# Mutating a helical minibinder against QueH

The target was the epoxyqueuosine reductase QueH: MKVLLHVCCAPDGTTAFKRLMEKGYEVWGYFHNPNIHPKSEYERRLDSFYKLVRMWNLKYVNAPYDPSKWFERVRGLEDEPEGGKRCEVCIRYNLTMTALKAKELGFDCFATSLTNSPHKNLDMINSIGEDVERETGVTYLKTFFRKKDGFLWSVIRSRELGLYRQDYCGCIFSLKEKIEERGRKVGEGSTGSVFQRES

The starting design was an 80-residue minibinder: QNSFKSFSSKEFFDLANELLEFLMKILKYLLDDSNSKMSKKIKKYLIKIISILFKIIIKLYYAEADLKKEEEDEEEEEDQ

This is the structural model for those sequences.
Amino acid sequence: MKVLLHVCCAPDGTTAFKRLMEKGYEVWGYFHNPNIHPKSEYERRLDSFYKLVRMWNLKYVNAPYDPSKWFERVRGLEDEPEGGKRCEVCIRYNLTMTALKAKELGFDCFATSLTNSPHKNLDMINSIGEDVERETGVTYLKTFFRKKDGFLWSVIRSRELGLYRQDYCGCIFSLKEKIEERGRKVGEGSTGSVFQRES
Amino acid sequence: QNSFKSFSSKEFFDLANELLEFLMKILKYLLDDSNSKMSKKIKKYLIKIISILFKIIIKLYYAEADLKKEEEDEEEEEDQ
Repeated sequence: MKVLLHVCCAPDGTTAFKRLMEKGYEVWGYFHNPNIHPKSEYERRLDSFYKLVRMWNLKYVNAPYDPSKWFERVRGLEDEPEGGKRCEVCIRYNLTMTALKAKELGFDCFATSLTNSPHKNLDMINSIGEDVERETGVTYLKTFFRKKDGFLWSVIRSRELGLYRQDYCGCIFSLKEKIEERGRKVGEGSTGSVFQRES
Repeated sequence: QNSFKSFSSKEFFDLANELLEFLMKILKYLLDDSNSKMSKKIKKYLIKIISILFKIIIKLYYAEADLKKEEEDEEEEEDQ
């Protein structure tokens, strides 16, 4: 069975690829992430994905970088908290585009590396994937990659492979929220990082 | 081919990206814990200015998106 795997970042991709291939899937990566800004950050994460592809001799499909369509989808949700309505729309957009590409190219199913993230809601991600299946007719593989130390495994592999590990989700609105929170803590004399590992 | 407006969707996008990259470099410097001697009042003002700059950058990204949508609509009409 051929799987088109939405790769949110190279680190989460390590666990996702490993586990799907161990189950006997033919897995192709799809780095569709128009939510990442600025463009240089997108390119840095994309280069890290290409590094993983080369090192593990993986298959992949090139995705467009079209942030204008992402901005249209999130218009009006700029002030929603991270993990809220905007993130649901963002995830739905990326999974929908992955499913449609999988259908176009004759893949049997699609999946996402997002379920490796320690900070995201697994049930929400998988529910969105099931909605996308209903809307597109493409089979969604429900996953729980972070379980059984999947996130820890990805951190270790990322360090060994020299993969870029990002420190914000890539969304400018989430970044703005974190900076404003950090500014409040600076005024209170607290210490802490504005930038936090997302994988 | 000649336009009254000199800005394209690409020019708005490039400007937004350059400004965001610059802003993130400034943020890393200003919020570095080793610079703890800077007045808390001054840091608060700088973060407020940075919040305004974020709003400007976001408007530039939306300007690019709006213009790109117009370009797509015009292409569809011509293809009819």

The site combined a target loop around His37 and Pro38, the stretch from Tyr65 to Glu78, and a helix presenting Ile172, Leu175 and Ile179 amid charged residues. Binder helix 1 ran past Pro38, while helix 2 reached from Ile179 across to Phe71 and Arg75. All structures and binding effects here are model predictions, and experiments might show otherwise.

Each trial mutated the current lead, initially the starting design. Mutated positions always belong to the binder.

## Trial 1: Leu20Arg/Lys68Thr

The Leu20Arg/Lys68Thr variant was predicted to bind far worse. Leu20 had rested against target His37, Pro38 and Ile172, and Lys68 had formed a salt bridge with target Asp66. A charge in that largely nonpolar patch could be costly, but the variant could not be placed reliably, so its contacts offered no explanation.

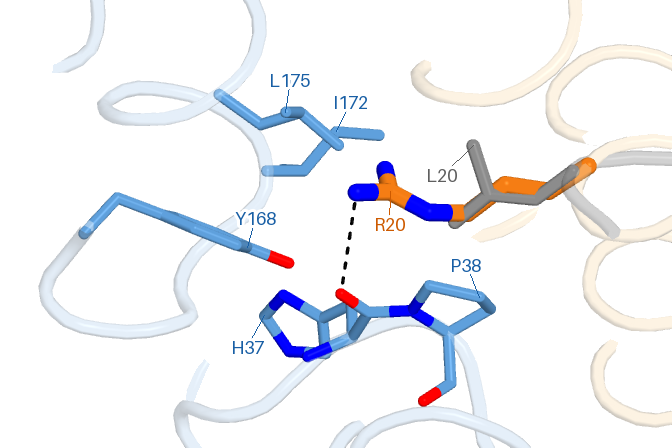
Leu20Arg near target His37, Pro38 and Ile172, with the old side chain gray, the new one orange and target residues blue. The close-ups each come from a single predicted structure, whose polar contacts are dashed; only those that persist from model to model count as bonds in the text.

## Trial 2: Leu27Ala/Ile52Lys

For Leu27Ala/Ile52Lys, the prediction was a gain in binding, and it became the current lead. In helix 1, the smaller Ala27 still touched target Ile179, while position 52 made no lasting contact before or after. Binder Lys44 and Ser51 gained packing on target Val186 and Glu180, respectively. Perhaps the helices settled closer, though neither mutation was tested alone.

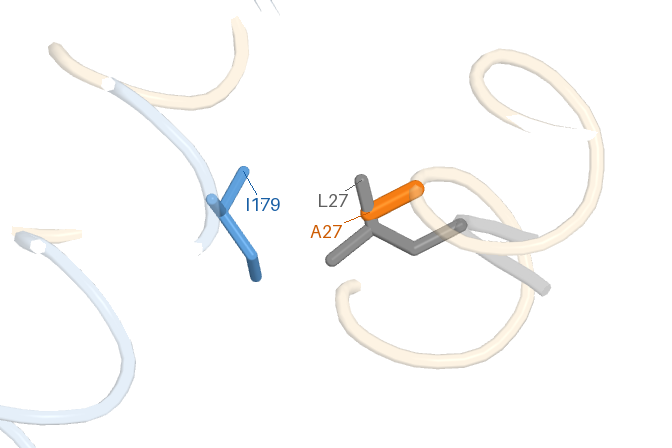
Leu27Ala beside target Ile179.

## Trial 3: Phe13Met/Leu31Phe/Glu64Asp

With Phe13Met/Leu31Phe/Glu64Asp, the binder was expected to bind about equally well. Met13 kept target Pro67 but lost Lys39 and Tyr65, whereas Phe31 reached beyond target Arg182 to Gly183, Val186 and Val194. Position 64 still only grazed target Ser68. Gains and losses may have cancelled, and the lead stood.

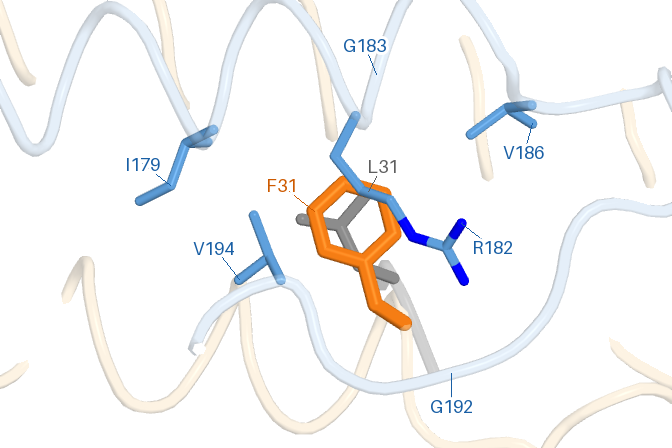
Leu31Phe with target Arg182, Gly183, Val186 and Val194.

## Trial 4: Phe13Tyr/Ile58Tyr

The Phe13Tyr/Ile58Tyr variant bound about as well in the model and was not kept. Tyr13 added hydrogen bonds to target His37 and Tyr65. Tyr58 retained target Ile172 and Phe173 and also reached Glu78. New polar contacts may merely have replaced those with water.

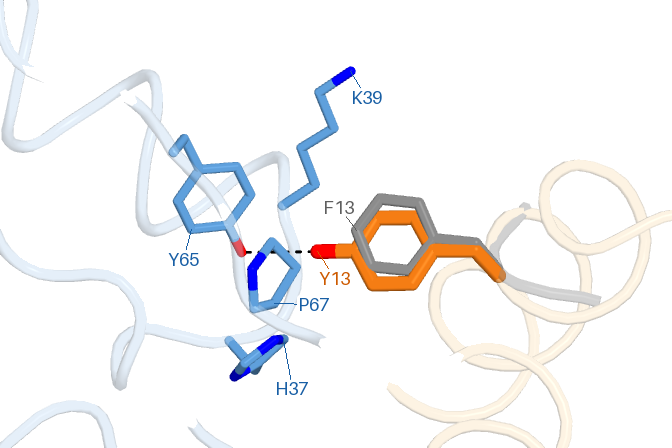
Phe13Tyr among target His37, Lys39, Tyr65 and Pro67.

## Trial 5: Asn17Asp/Lys40Pro/Phe54Met

For Asn17Asp/Lys40Pro/Phe54Met, the computed result was parity, leaving the lead unchanged. Asp17, shaped much like asparagine, preserved the hydrogen bond to the backbone of target Lys39. Pro40 touched target Val186 as well as Gly187. Met54 gave up target Ile172 but kept Leu175, Lys176 and Ile179.

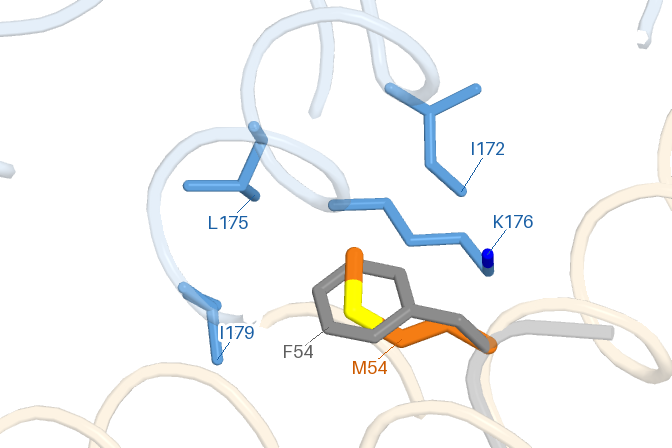
Phe54Met against target Ile172, Leu175, Lys176 and Ile179.

## Trial 6: Leu20Gly/Lys44Ile/Ala65His

With Leu20Gly/Lys44Ile/Ala65His, the binder was expected to bind worse. Gly20 left only a glancing contact with target Pro38, and neighboring Glu21 lost its hydrogen bond to target Ser40. Ile44 added target Gly187, and His65 hydrogen-bonded to target Ser68 and Glu72. These additions probably could not repay the lost leucine, especially as glycine also destabilizes helices.

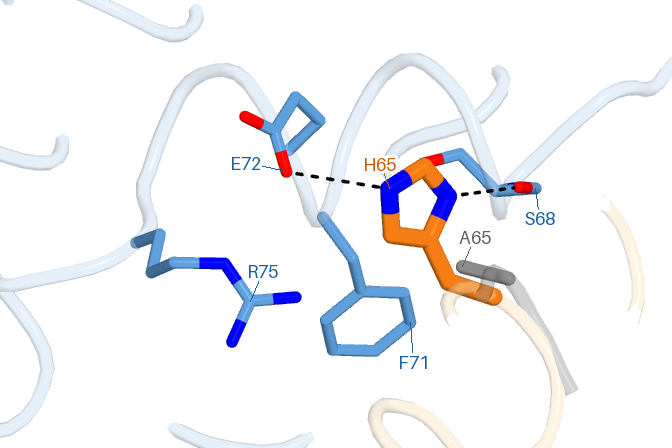
Ala65His near target Ser68, Phe71, Glu72 and Arg75.

## Trial 7: Lys28Glu/Phe54Met/Glu64Met

The Lys28Glu/Phe54Met/Glu64Met variant was predicted to bind better and became the current lead. Lys28 had made no lasting contact, but Glu28 formed a salt bridge with target Arg182. Met64 packed against target Pro67 and Ser68, where glutamate had only brushed the serine. Met54 again released target Ile172, and binder Leu20 gained target Leu175.

Phe54Met had already appeared in a neutral combination, which suggests that the charge pairing or the packing at position 64 mattered more, without proving either.

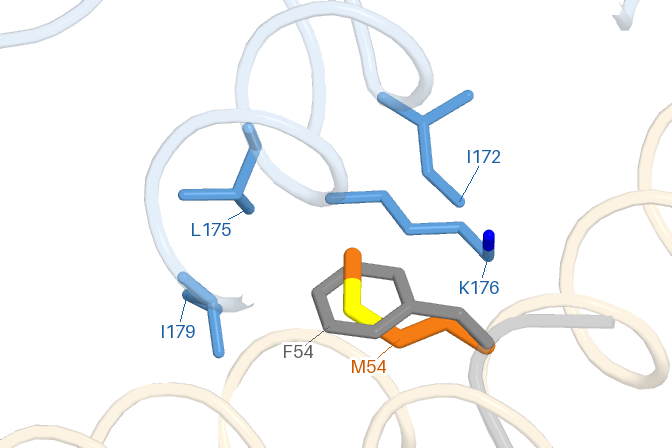
Phe54Met beside target Ile172, Leu175, Lys176 and Ile179.

## Trial 8: Phe13Ile/Asn17Ile/Asp66Ile

For Phe13Ile/Asn17Ile/Asp66Ile, the prediction was a large loss. Both helix 1 isoleucines lost touch with the target, and Ile66 could not reproduce the salt bridge to target Arg75. The binder shifted, pulling Leu20 off target His37, Pro38 and Ile172. Losing that bridge and the Asn17 hydrogen bond together may have unseated it.

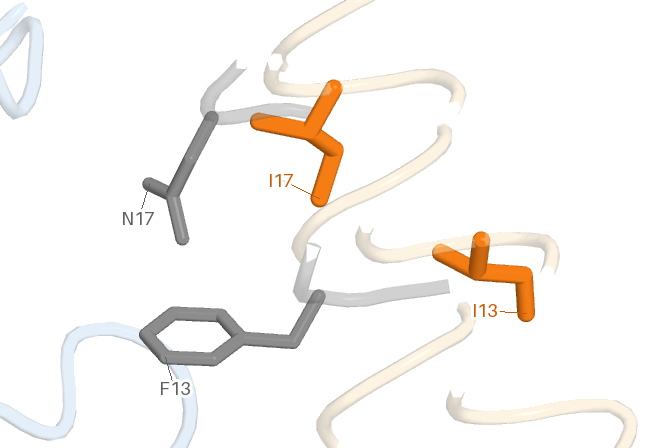
Phe13Ile and Asn17Ile, with the old binder superposed on the new pose and no target residue near enough to draw.

## Trial 9: Ser8Thr/Ser51Leu/Ile57Val

With Ser8Thr/Ser51Leu/Ile57Val, modelled binding stayed about the same, as did the lead. Leu51 exchanged serine's hydrogen bonds to target Lys176 and Glu180 for packing against those residues and Ile179, apparently an even trade. Val57 still reached target Ile172, and loop position 8 remained outside the interface.

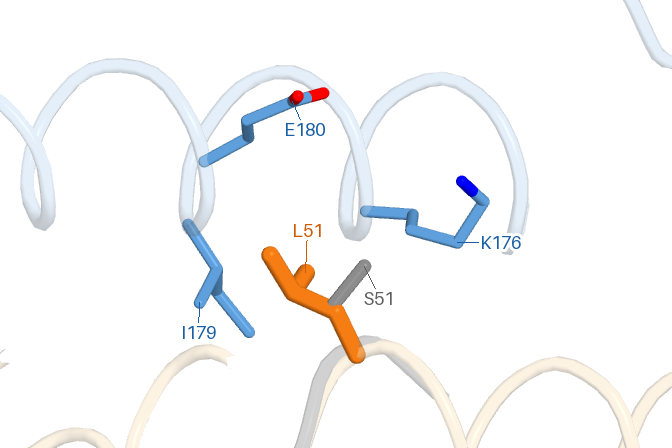
Ser51Leu with target Lys176, Ile179 and Glu180.

## Trial 10: Asn35Lys/Lys40Pro/Ser51Leu

The Asn35Lys/Lys40Pro/Ser51Leu variant was predicted to bind about as well and was set aside. Leu51 made the same trade, and loop position 35 had no steady partner. Pro40 kept target Val186 and Gly187 but lost the hydrogen bond to the Gly187 backbone, which therefore seemed dispensable.

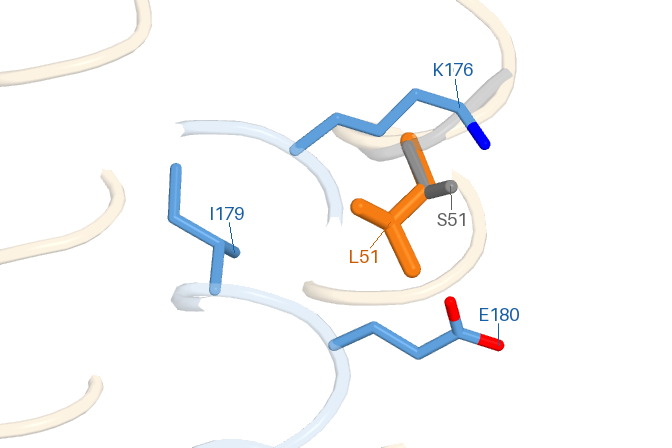
Ser51Leu against target Lys176, Ile179 and Glu180.

## Trial 11: Leu20Gln/Leu31Gln/Tyr62Pro

For Leu20Gln/Leu31Gln/Tyr62Pro, the computed result was a steep drop in binding. Gln20 lost target Leu175 and put a polar amide against Pro38 and Ile172. Pro62 retained target Arg75 but gave up Phe71 and the hydrogen bond to Glu78; proline could also have distorted helix 2. A new hydrogen bond from Gln31 to the backbone of target Ile179 did not rescue the combination.

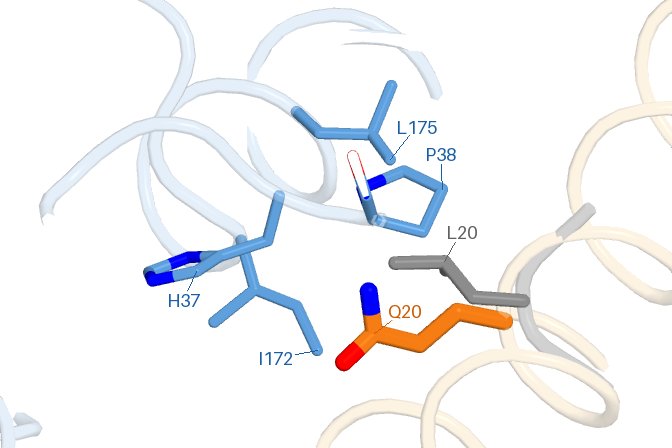
Leu20Gln among target His37, Pro38, Ile172 and Leu175.

## Trial 12: Glu70Lys/Glu77Lys

With Glu70Lys/Glu77Lys, the binder was expected to bind equally well, and the lead stood. Both positions lay late in helix 2, without steady target contacts in either form, which probably explains why reversing their charges mattered so little.

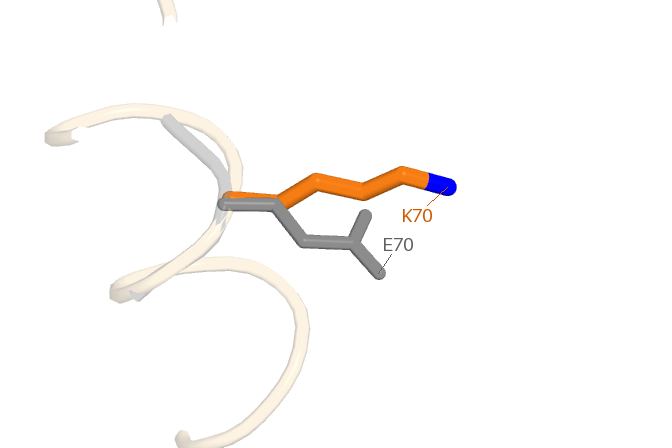
Glu70Lys, with no target residue close enough to show.

## Trial 13: Glu28Ala/Tyr62Thr

The Glu28Ala/Tyr62Thr variant was predicted to bind worse. Ala28 removed the salt bridge to target Arg182. The short Thr62 touched target Arg75 but no longer reached Phe71 or Glu78. Either loss could have been responsible.

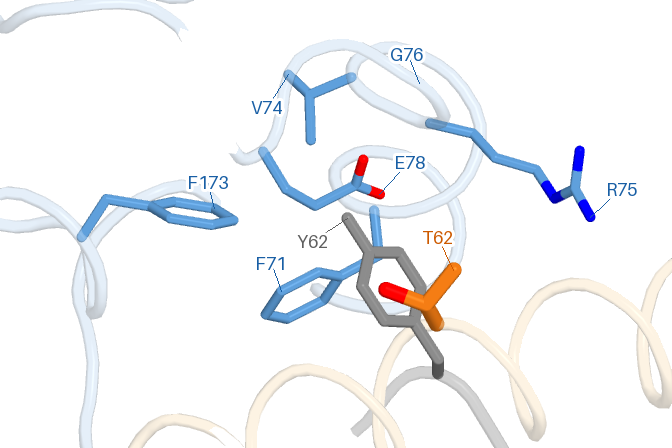
Tyr62Thr near target Phe71, Arg75 and Glu78.

## Trial 14: Phe13Gln/Ser51Leu

For Phe13Gln/Ser51Leu, the prediction was parity, so neither mutation was carried forward. Gln13 lost target Lys39 and only skimmed Tyr65 and Pro67, while Leu51 packed as before. Position 13 apparently contributed less than its aromatic contacts had suggested.

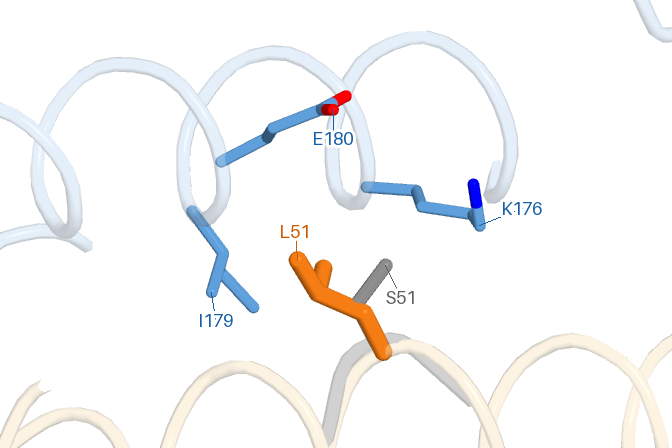
Ser51Leu beside target Lys176, Ile179 and Glu180.

## Trial 15: Asn17Leu/Met54Phe/Tyr62Asp

With Asn17Leu/Met54Phe/Tyr62Asp, the binder was expected to bind far worse. Its pose moved: Leu17 left target Pro38 and Lys39 for Pro67 and Phe71, and Phe54 lay against target Ile172, Phe173 and Lys176. Asp62 placed a negative charge near target Glu78, formerly tyrosine's hydrogen-bond partner. Since earlier leads had carried Phe54, that repulsion and the lost Asn17 hydrogen bond were likelier causes.

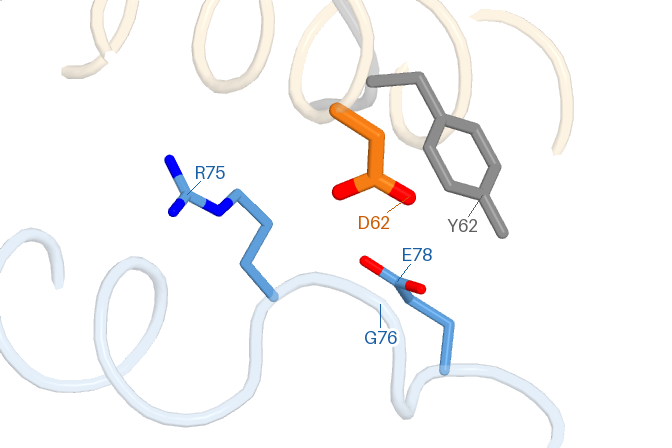
Tyr62Asp near target Arg75, Gly76 and Glu78, with the old binder superposed on the new pose.

## Trial 16: Met24Asp/Ile58His/Asp66Glu

The Met24Asp/Ile58His/Asp66Glu variant bound far worse in the model. Met24 had spanned target Pro38, Tyr168 and Leu175, whereas Asp24 reached only Pro38. His58 kept target Ile172 and Phe173 and added Glu78, much as tyrosine had, and Glu66 preserved the bridge to target Arg75. A short, charged residue at position 24 was thus the most plausible cause.

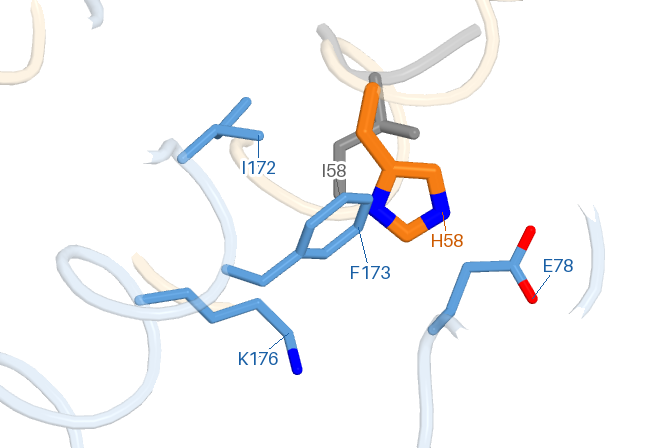
Ile58His with target Glu78, Ile172, Phe173 and Lys176.

## Trial 17: Leu20Asn/Met24Ala/Ala65Tyr

For Leu20Asn/Met24Ala/Ala65Tyr, the prediction was a large loss. Asn20 retained only target Pro38, and Ala24 scarcely reached target Leu175. Tyr65 of the binder added packing on target Glu72, but that was probably little compensation for stripping the nonpolar face of helix 1.

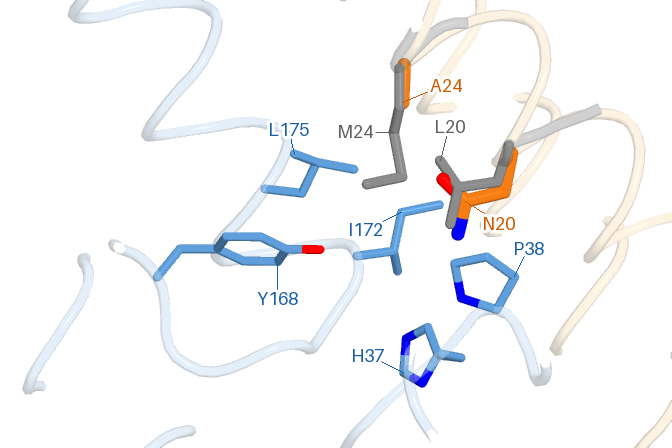
Leu20Asn and Met24Ala facing target His37, Pro38, Tyr168, Ile172 and Leu175.

## The final design

The best design came from trial 7 and carried Leu27Ala/Lys28Glu/Ile52Lys/Phe54Met/Glu64Met. It was predicted to bind better than the start, with a confidently modelled interface.

Its sequence was: QNSFKSFSSKEFFDLANELLEFLMKIAEYLLDDSNSKMSKKIKKYLIKIISKLMKIIIKLYYAMADLKKEEEDEEEEEDQ

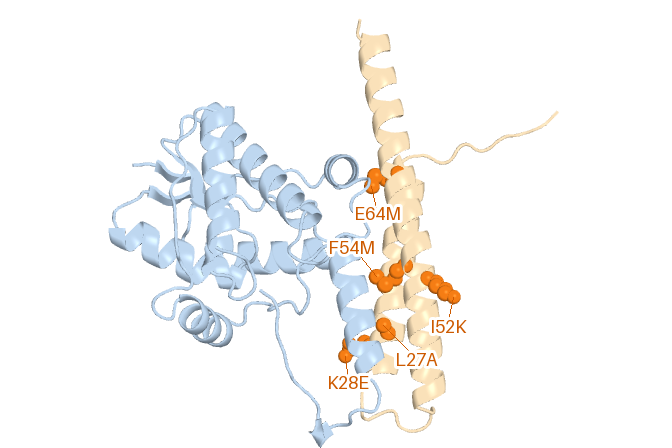
The final complex, with the target pale blue, the binder pale orange and side chains that differ from the start as orange spheres.

## What QueH wants from a binder

The predictions favor sizeable nonpolar side chains at binder positions 20 and 24, covering target Pro38, Tyr168, Ile172 and Leu175. Every variant replacing Leu20 or Met24 fared worse, although always alongside other mutations. On helix 2, they favor continuing that surface with Met54 or Phe54 and with Ile58, where tyrosine was also tolerated.

Around this core, they favor tyrosine at 62, to pack on target Phe71 and hydrogen-bond to Glu78, and asparagine or aspartate at 17, for the target Lys39 backbone. Acidic residues at 28 and 66 complemented target Arg182 and Arg75. Ala27 and Met64 belonged to improved combinations, though their separate contributions remained unknown. Positions 13, 40 and 51 allowed some variety, as did those away from the interface.

The changes to avoid, by these predictions, are small, polar or charged residues at 20 and 24, aliphatic replacements at 17, and proline or short side chains at 62, particularly an acid facing target Glu78. Extra peripheral contacts did not make up for a disrupted core.